Researcher: The target is a thioesterase domain-containing protein from Hyphomicrobiales: MTTPDSDPAGWRPFDDPGFLSLVGPVLLREEGEAVSFAFRAEPKHANLIGVVQGGMMMTFADRALGFSAMRAAGGANCVTVQFEMQFVSAGRIGETITMTPEVVQRTSSLVFLRGDARCDGRIVATATGVWKILRRRPEVGAA

The starting minibinder is: SEEEIKKIIDALEERRREITQKLSELDESGDEDEEEEDRLIQEIIEVNREAQKYRVKLIKIEQAR

Here is the predicted structure of the unmutated complex.
């Protein structure tokens, strides 16, 4: 029903049915125009070595950057043109991994984003991507 | 060195801004040159990829201290 203030820091579940719900929970927090994302690394996220799977890191970043692209595009749908991640160090089970995507640049048709996955302040991975804004709106002057 | 890496990143970011400016001018002109748009987008992707490789080197240096 209502869950507006169960977290005094303003973190709330980011419900995205399907795959993200299966591997989550992923939390989000809005502060003005910035949106931060977080997940707690749990044993289900571990690879065979016992650290966070790269695939989970990519899933987390893809959703964080994708949401931020839509926000930067004024709510318009966007499609991914390019998404890449570089892994700097291991994410550790039991810790919280966060990202606050940054809009690097925007044109009328593209949004360029970057996001650093941080664990306790250290960057463990960094992602970049380019989204194309889908322009399905009324013709000029239709209002 | 760290300073040299920073200079390379700065140069790549400036190039990205130049390409983005050309793309914005193309969009504003109403000229529907899809080949030029695709070329500019591919160039931006390549510049971004290269800049990110250097940025990762810089992150590793800074976090090793």
């Amino acid at each position: 029903m209502t869950t507006p203030d169960s977290d005094p820091a303003g973190w709330r579940p980011f419900d995205d049915p399907g795959f993200l719900s299966l591997v989550g929970p992923v939390l989000l927090r809005e502060e003005g125009e910035a949106v931060s994302f977080a997940f707690r690394a749990e044993p289900k996220h571990a690879n065979l070595i016992g650290v966070v799977q790269g695939g989970m890191m990519m899933t987390f970043a893809d959703r964080a950057l994708g949401f931020s692209a839509m926000r930067a595009a004024g709510g318009a749908n966007c499609v991914t043109v390019q998404f890449e991640m570089q892994f700097v160090s291991a994410g550790r089970i039991g810790e919280t991994i966060t990202m606050t995507p940054e809009v690097v640049q925007r044109t009328s048709s593209l949004v360029f984003l970057r996001g650093d996955a941080r664990c306790d302040g250290r960057i463990v991975a960094t992602a970049t991507g380019v989204w194309k804004i889908l322009r399905r709106r009324p013709e000029v002057g239709a209002a | 060195s760290e300073e040299e890496i920073k200079k390379i990143i700065d140069a790549l970011e400036e190039r990205r801004r130049e390409i983005t400016q050309k793309l914005s001018e193309l969009d504003e002109s109403g000229d529907e040159d899809e080949e030029e748009e695709d070329r500019l987008i591919q160039e931006i992707i390549e510049v971004n990829r290269e800049a990110q490789k250097y940025r990762v080197k810089l992150i590793k240096i800074e976090q090793a201290r």

Modeller: The structures and the effect of every substitution are computed predictions, not measurements.

Researcher: What happens with Thr20 to Asp and Lys60 to Ile in the binder?

Modeller: That candidate scores below the start. Thr20 rests against the target's Gln105 and Thr107, whereas Asp keeps only Gln105. Ile60 meets target Val88 just as Lys did. Contacts with target Leu110, Ser109 and Glu84 also drop away, but the cost cannot be assigned to either substitution.

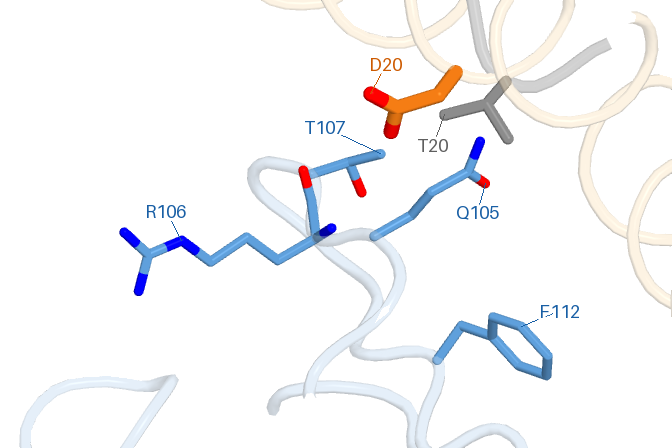
Thr20 to Asp near target Gln105 and Thr107, with the old side chain gray, the new one orange and target residues blue. These views use one predicted model apiece and draw its polar contacts as dashes; a bond that most other predictions lack is treated as absent in the text.

Researcher: And Arg65 to Gln?

Modeller: It comes out about level, so the start remains the running best. Neither side chain, at the binder's very end, holds a contact with the target.

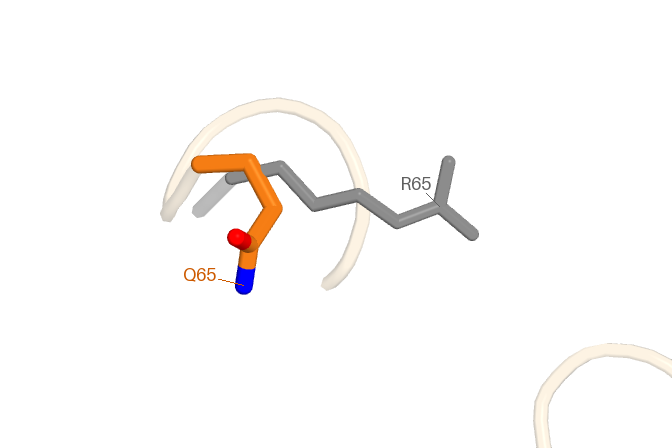
Arg65 to Gln, with no target residue near enough to draw.

Researcher: What about Val56 to Leu with Gln63 to Val?

Modeller: The candidate is far less likely to bind, by the model. On the binder's second helix, Val56 touches target Gln86, while Gln63 hydrogen-bonds with target Arg122 and Ile123. Valine lacks Gln's polar side chain, which may matter, but this binder cannot be placed reliably, so its new contacts are unknown.

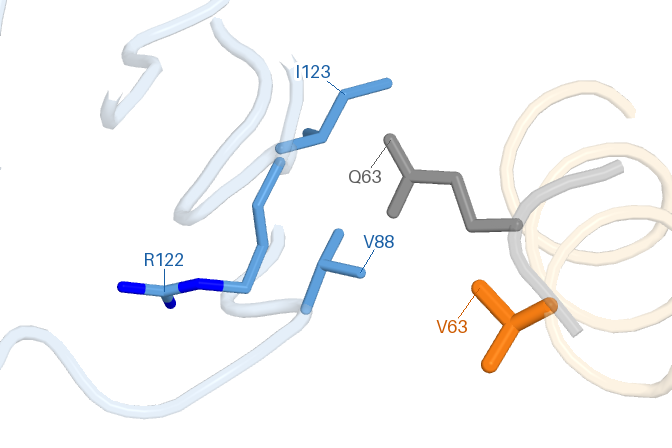
Gln63 to Val beside target Val88, Arg122 and Ile123.

Researcher: How do Asn48 to Phe and Lys60 to Arg fare?

Modeller: They come out ahead and become the running best. Asn48 only grazes the target's strands, whereas Phe lies against Val104, Phe112, Thr128 and Val130, a largely nonpolar patch that should suit an aromatic ring. Arg60 trades packing against target Val88 for a hydrogen bond to the backbone of Phe87. Either substitution could contribute.

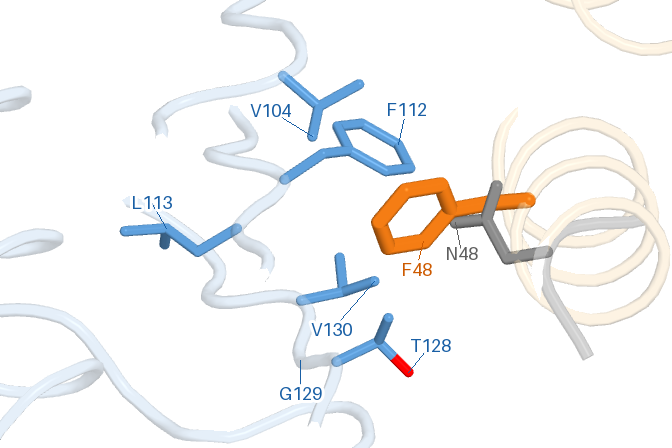
Asn48 to Phe among target Val104, Phe112, Thr128 and Val130.

Researcher: From there, Arg16 to Tyr and Arg55 to His?

Modeller: That is a far poorer predicted binder. Arg16, on the first helix, hydrogen-bonds to target Gln105. Arg55, though near the target's positive Arg114, makes a salt bridge with its Asp116 and a hydrogen bond to Thr126. A shorter, mostly neutral histidine probably cannot do both, but there is no dependable structure to confirm that.

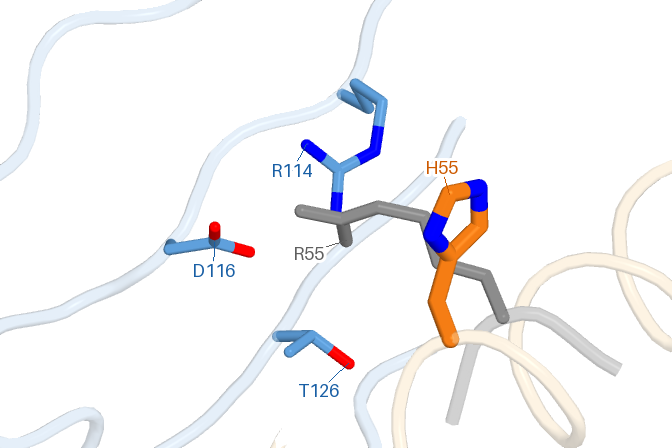
Arg55 to His beside target Arg114, Asp116 and Thr126.

Researcher: What of Arg17 to Leu with Ile44 to Lys?

Modeller: It falls far behind in the prediction. Position 17 hardly engages the target either way. Lys44 keeps Ile's contact with target Phe112 and adds a hydrogen bond to Gln105, so contacts alone don't explain the drop. Burying a charge beside the nonpolar patch may be costly.

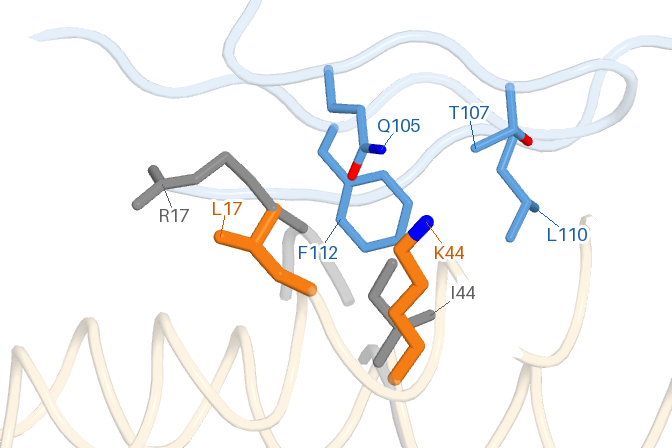
Ile44 to Lys and Arg17 to Leu near target Gln105 and Phe112.

Researcher: And Arg49 to Leu with Gln52 to Ala?

Modeller: The pair scores below the running best. Leu49 touches target Gln82 and Glu84 but cannot form Arg's salt bridge to the latter. Ala52 stays against target Thr128 while giving up the hydrogen bond to Thr126. Two polar links go at once, so their effects are entangled.

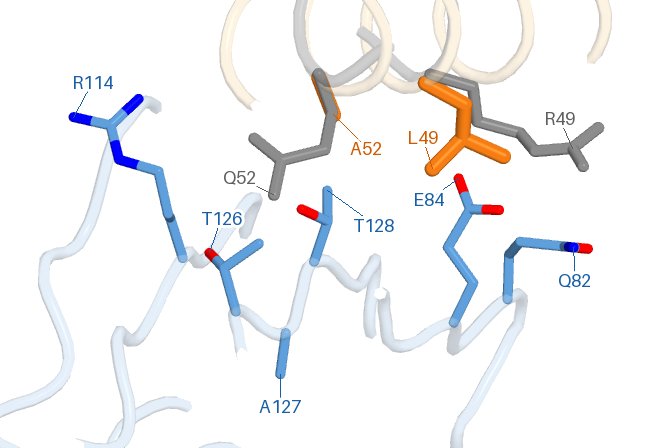
Arg49 to Leu and Gln52 to Ala near target Gln82, Glu84, Thr126 and Thr128.

Researcher: What does Gln52 to Asn do alone?

Modeller: It makes a poorer predicted binder. One carbon shorter, Asn still meets target Thr128 but misses the hydrogen bond to Thr126. The binder's Ile59 also loses its contact with Thr126, so the cost may extend beyond that bond.

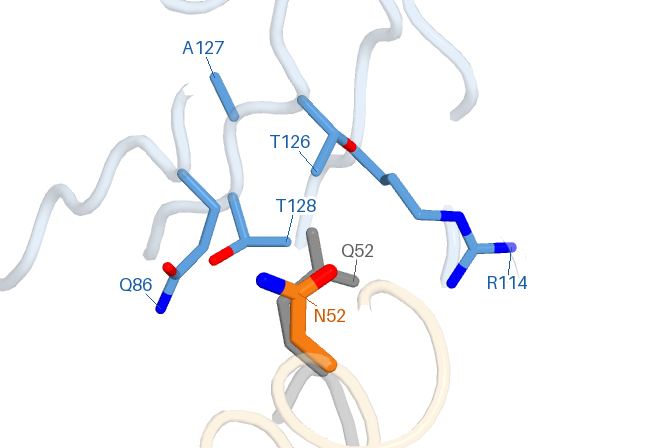
Gln52 to Asn beside target Thr126 and Thr128.

Researcher: And Ile44 to Val?

Modeller: This scores above the running best and is carried forward. The smaller side chain still touches target Phe112, and the binder's Arg16 and Thr20 now reach that ring too, although its Ile41 leaves target Leu110. Removing a methyl group may let the first helix settle closer.

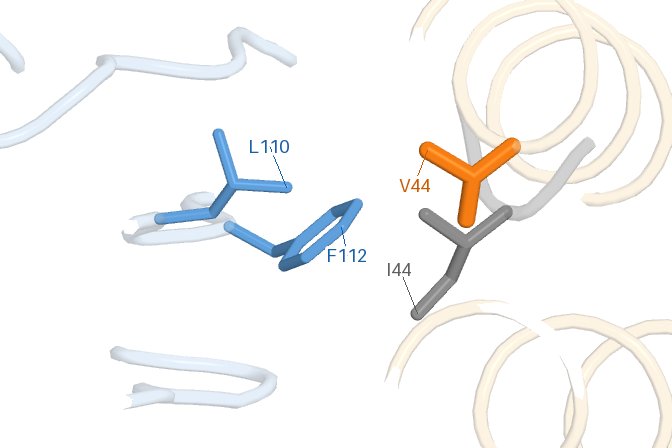
Ile44 to Val beside target Leu110 and Phe112.

Researcher: How about Ser24 to Met with Phe48 to Asn?

Modeller: The candidate comes out far behind. Met24 reaches target Thr107, where Ser had no lasting contact, but Asn48 merely brushes target Phe112 instead of covering the patch. Losing the ring is a likely cause, though Met may add to it.

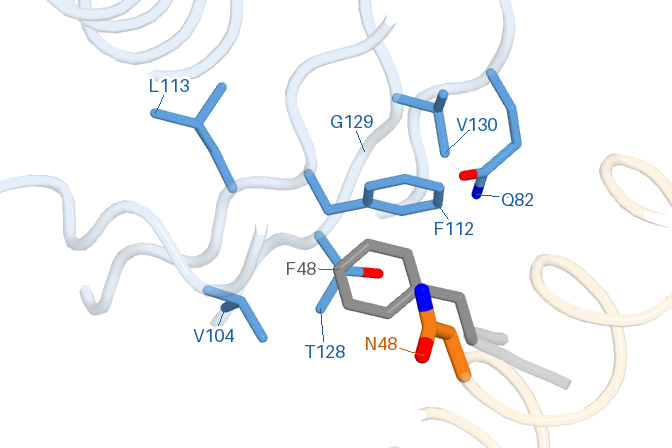
Phe48 to Asn among target Val104, Phe112, Thr128 and Val130.

Researcher: What about Ser24 to Glu with Ile45 to Val?

Modeller: It is more likely to bind, by the model, and becomes the running best. Unlike Ser, Glu24 hydrogen-bonds to Thr107 and Ser108 in a target loop, whose hydroxyls and backbone suit a carboxylate. Val45 keeps target Gln82 and Val130 while releasing Val81, and the binder's Asp27 gains a salt bridge with target Arg135. The new polar links plausibly help, but neither substitution appears alone.

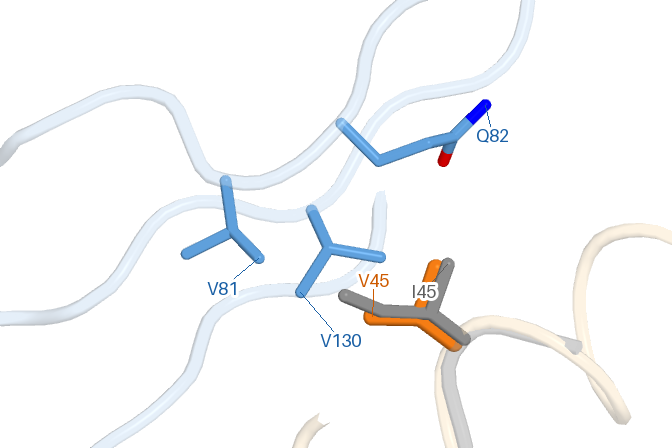
Ile45 to Val beside target Val81, Gln82 and Val130.

Researcher: Then Lys7 to Glu with Phe48 to Asn?

Modeller: That scores below the running best. Position 7 makes no stable target contact. Asn48 hydrogen-bonds to target Gln82 and Thr128 and touches Val130, but abandons Val104, Phe112 and Gly129. Those bonds, even with a new salt bridge from binder Glu13 to target Arg114, seem not to replace the ring's packing.

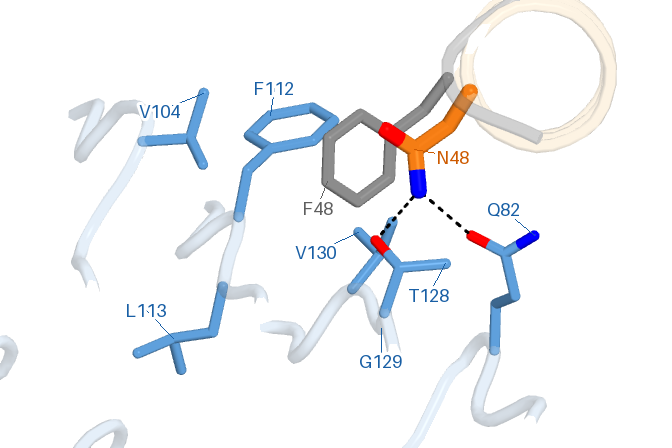
Phe48 to Asn near target Gln82, Phe112, Thr128 and Val130.

Researcher: And Ser1 to Gly with Gln52 to Ala?

Modeller: The prediction is essentially unchanged, and neither is kept. Position 1 lies off the interface. Ala52 again retains target Thr128 and loses the bond to Thr126, and binder Asp27 loses its salt bridge. Both links therefore look dispensable here. That casts suspicion on Leu49 in the earlier pair, although the surrounding sequence has since changed.

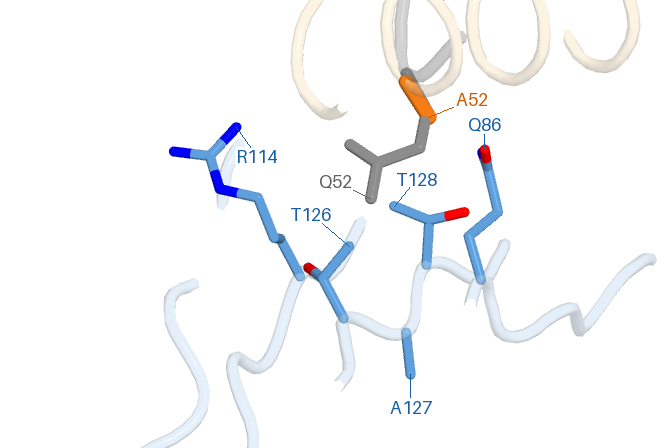
Gln52 to Ala beside target Thr126 and Thr128.

Researcher: What happens with Phe48 to Val and Arg49 to Tyr?

Modeller: They score far below the running best. Val48 is nonpolar but covers only Phe112 and Val130 of the target's patch. Tyr49 lies against target Glu84 without a salt bridge and no longer meets Gln82. Reduced coverage and lost charge pairing probably both matter.

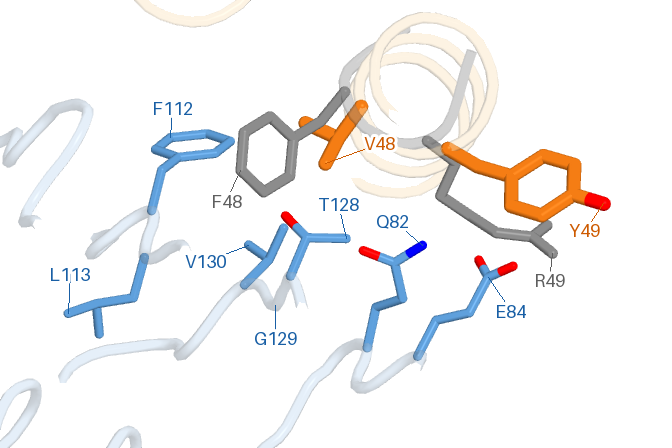
Phe48 to Val and Arg49 to Tyr near target Glu84, Phe112 and Val130.

Researcher: And Phe48 to Asn with Glu50 to Ala?

Modeller: This is a poorer predicted binder. Asn48 again swaps broad packing for hydrogen bonds to target Gln82 and Thr128, and binder Val45 loses target Val130. Position 50 has no persistent contact in either form, which points to the missing ring.

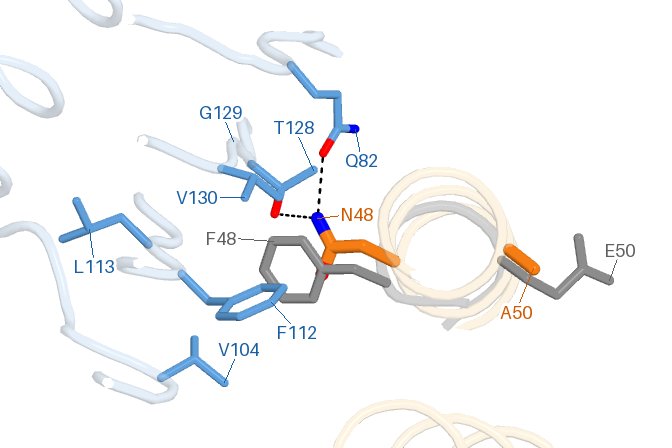
Phe48 to Asn and Glu50 to Ala, with target Gln82, Phe112, Thr128 and Val130.

Researcher: How about Glu37 to Tyr with Val45 to Met?

Modeller: It comes out behind in the prediction. Tyr37 forfeits the salt bridge to target Lys132 and only skims the surface. The longer Met45 keeps target Gln82 but exchanges Val130 for Val81. Either the lost charge or the added bulk could be responsible.

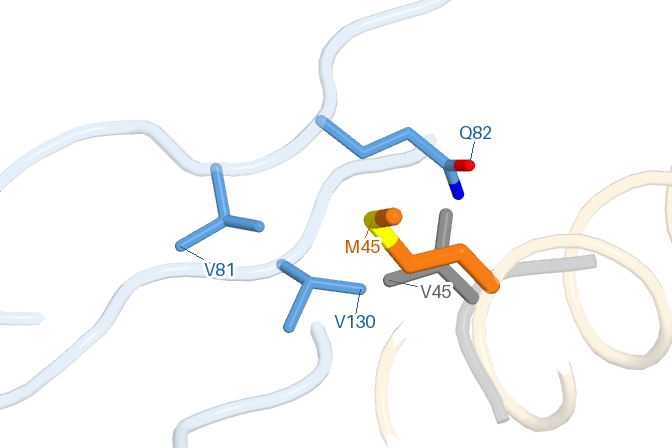
Val45 to Met beside target Val81, Gln82 and Val130.

Researcher: Which design is best overall?

Modeller: The one carrying Ser24 to Glu, Ile44 to Val, Ile45 to Val, Asn48 to Phe and Lys60 to Arg. It is a far better predicted binder than the start, with a confidently modelled interface: SEEEIKKIIDALEERRREITQKLEELDESGDEDEEEEDRLIQEVVEVFREAQKYRVKLIRIEQAR

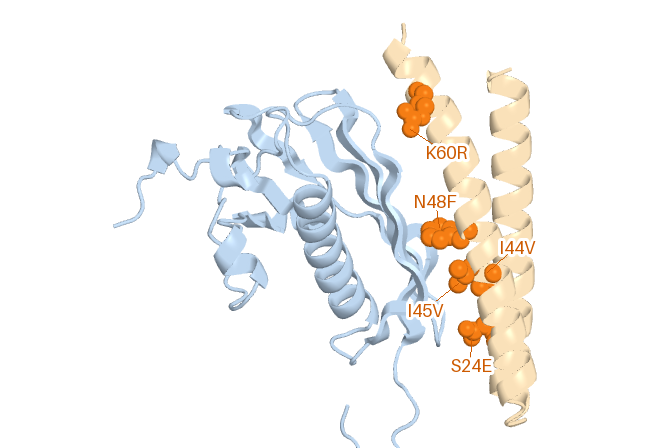
The whole complex, with the target pale blue, the binder pale orange and side chains that differ from the start as orange spheres.

Researcher: So what does this target want from a binder?

Modeller: The predictions favor an aromatic ring at binder position 48, covering the target's Val104, Phe112, Thr128 and Val130, with small nonpolar neighbors at 44 and, less certainly, 45. Around that core they favor polar partners: Glu24 for the target's Thr107 and Ser108, Glu37 for its Lys132, Arg49 for its Glu84 and Arg55 for its Asp116. The best design also has Arg16 and Thr20 bonding to target Gln105, and Arg60 and Gln63 bonding to target backbone. Most of these preferences rest on paired substitutions, so their individual weights are uncertain.

Position 52 can tolerate Ala, though Asn scores lower, and the chain ends seem indifferent. The predictions argue against a small or polar residue at 48, lysine at 44, and neutral replacements for the charges at 37, 49 and 55.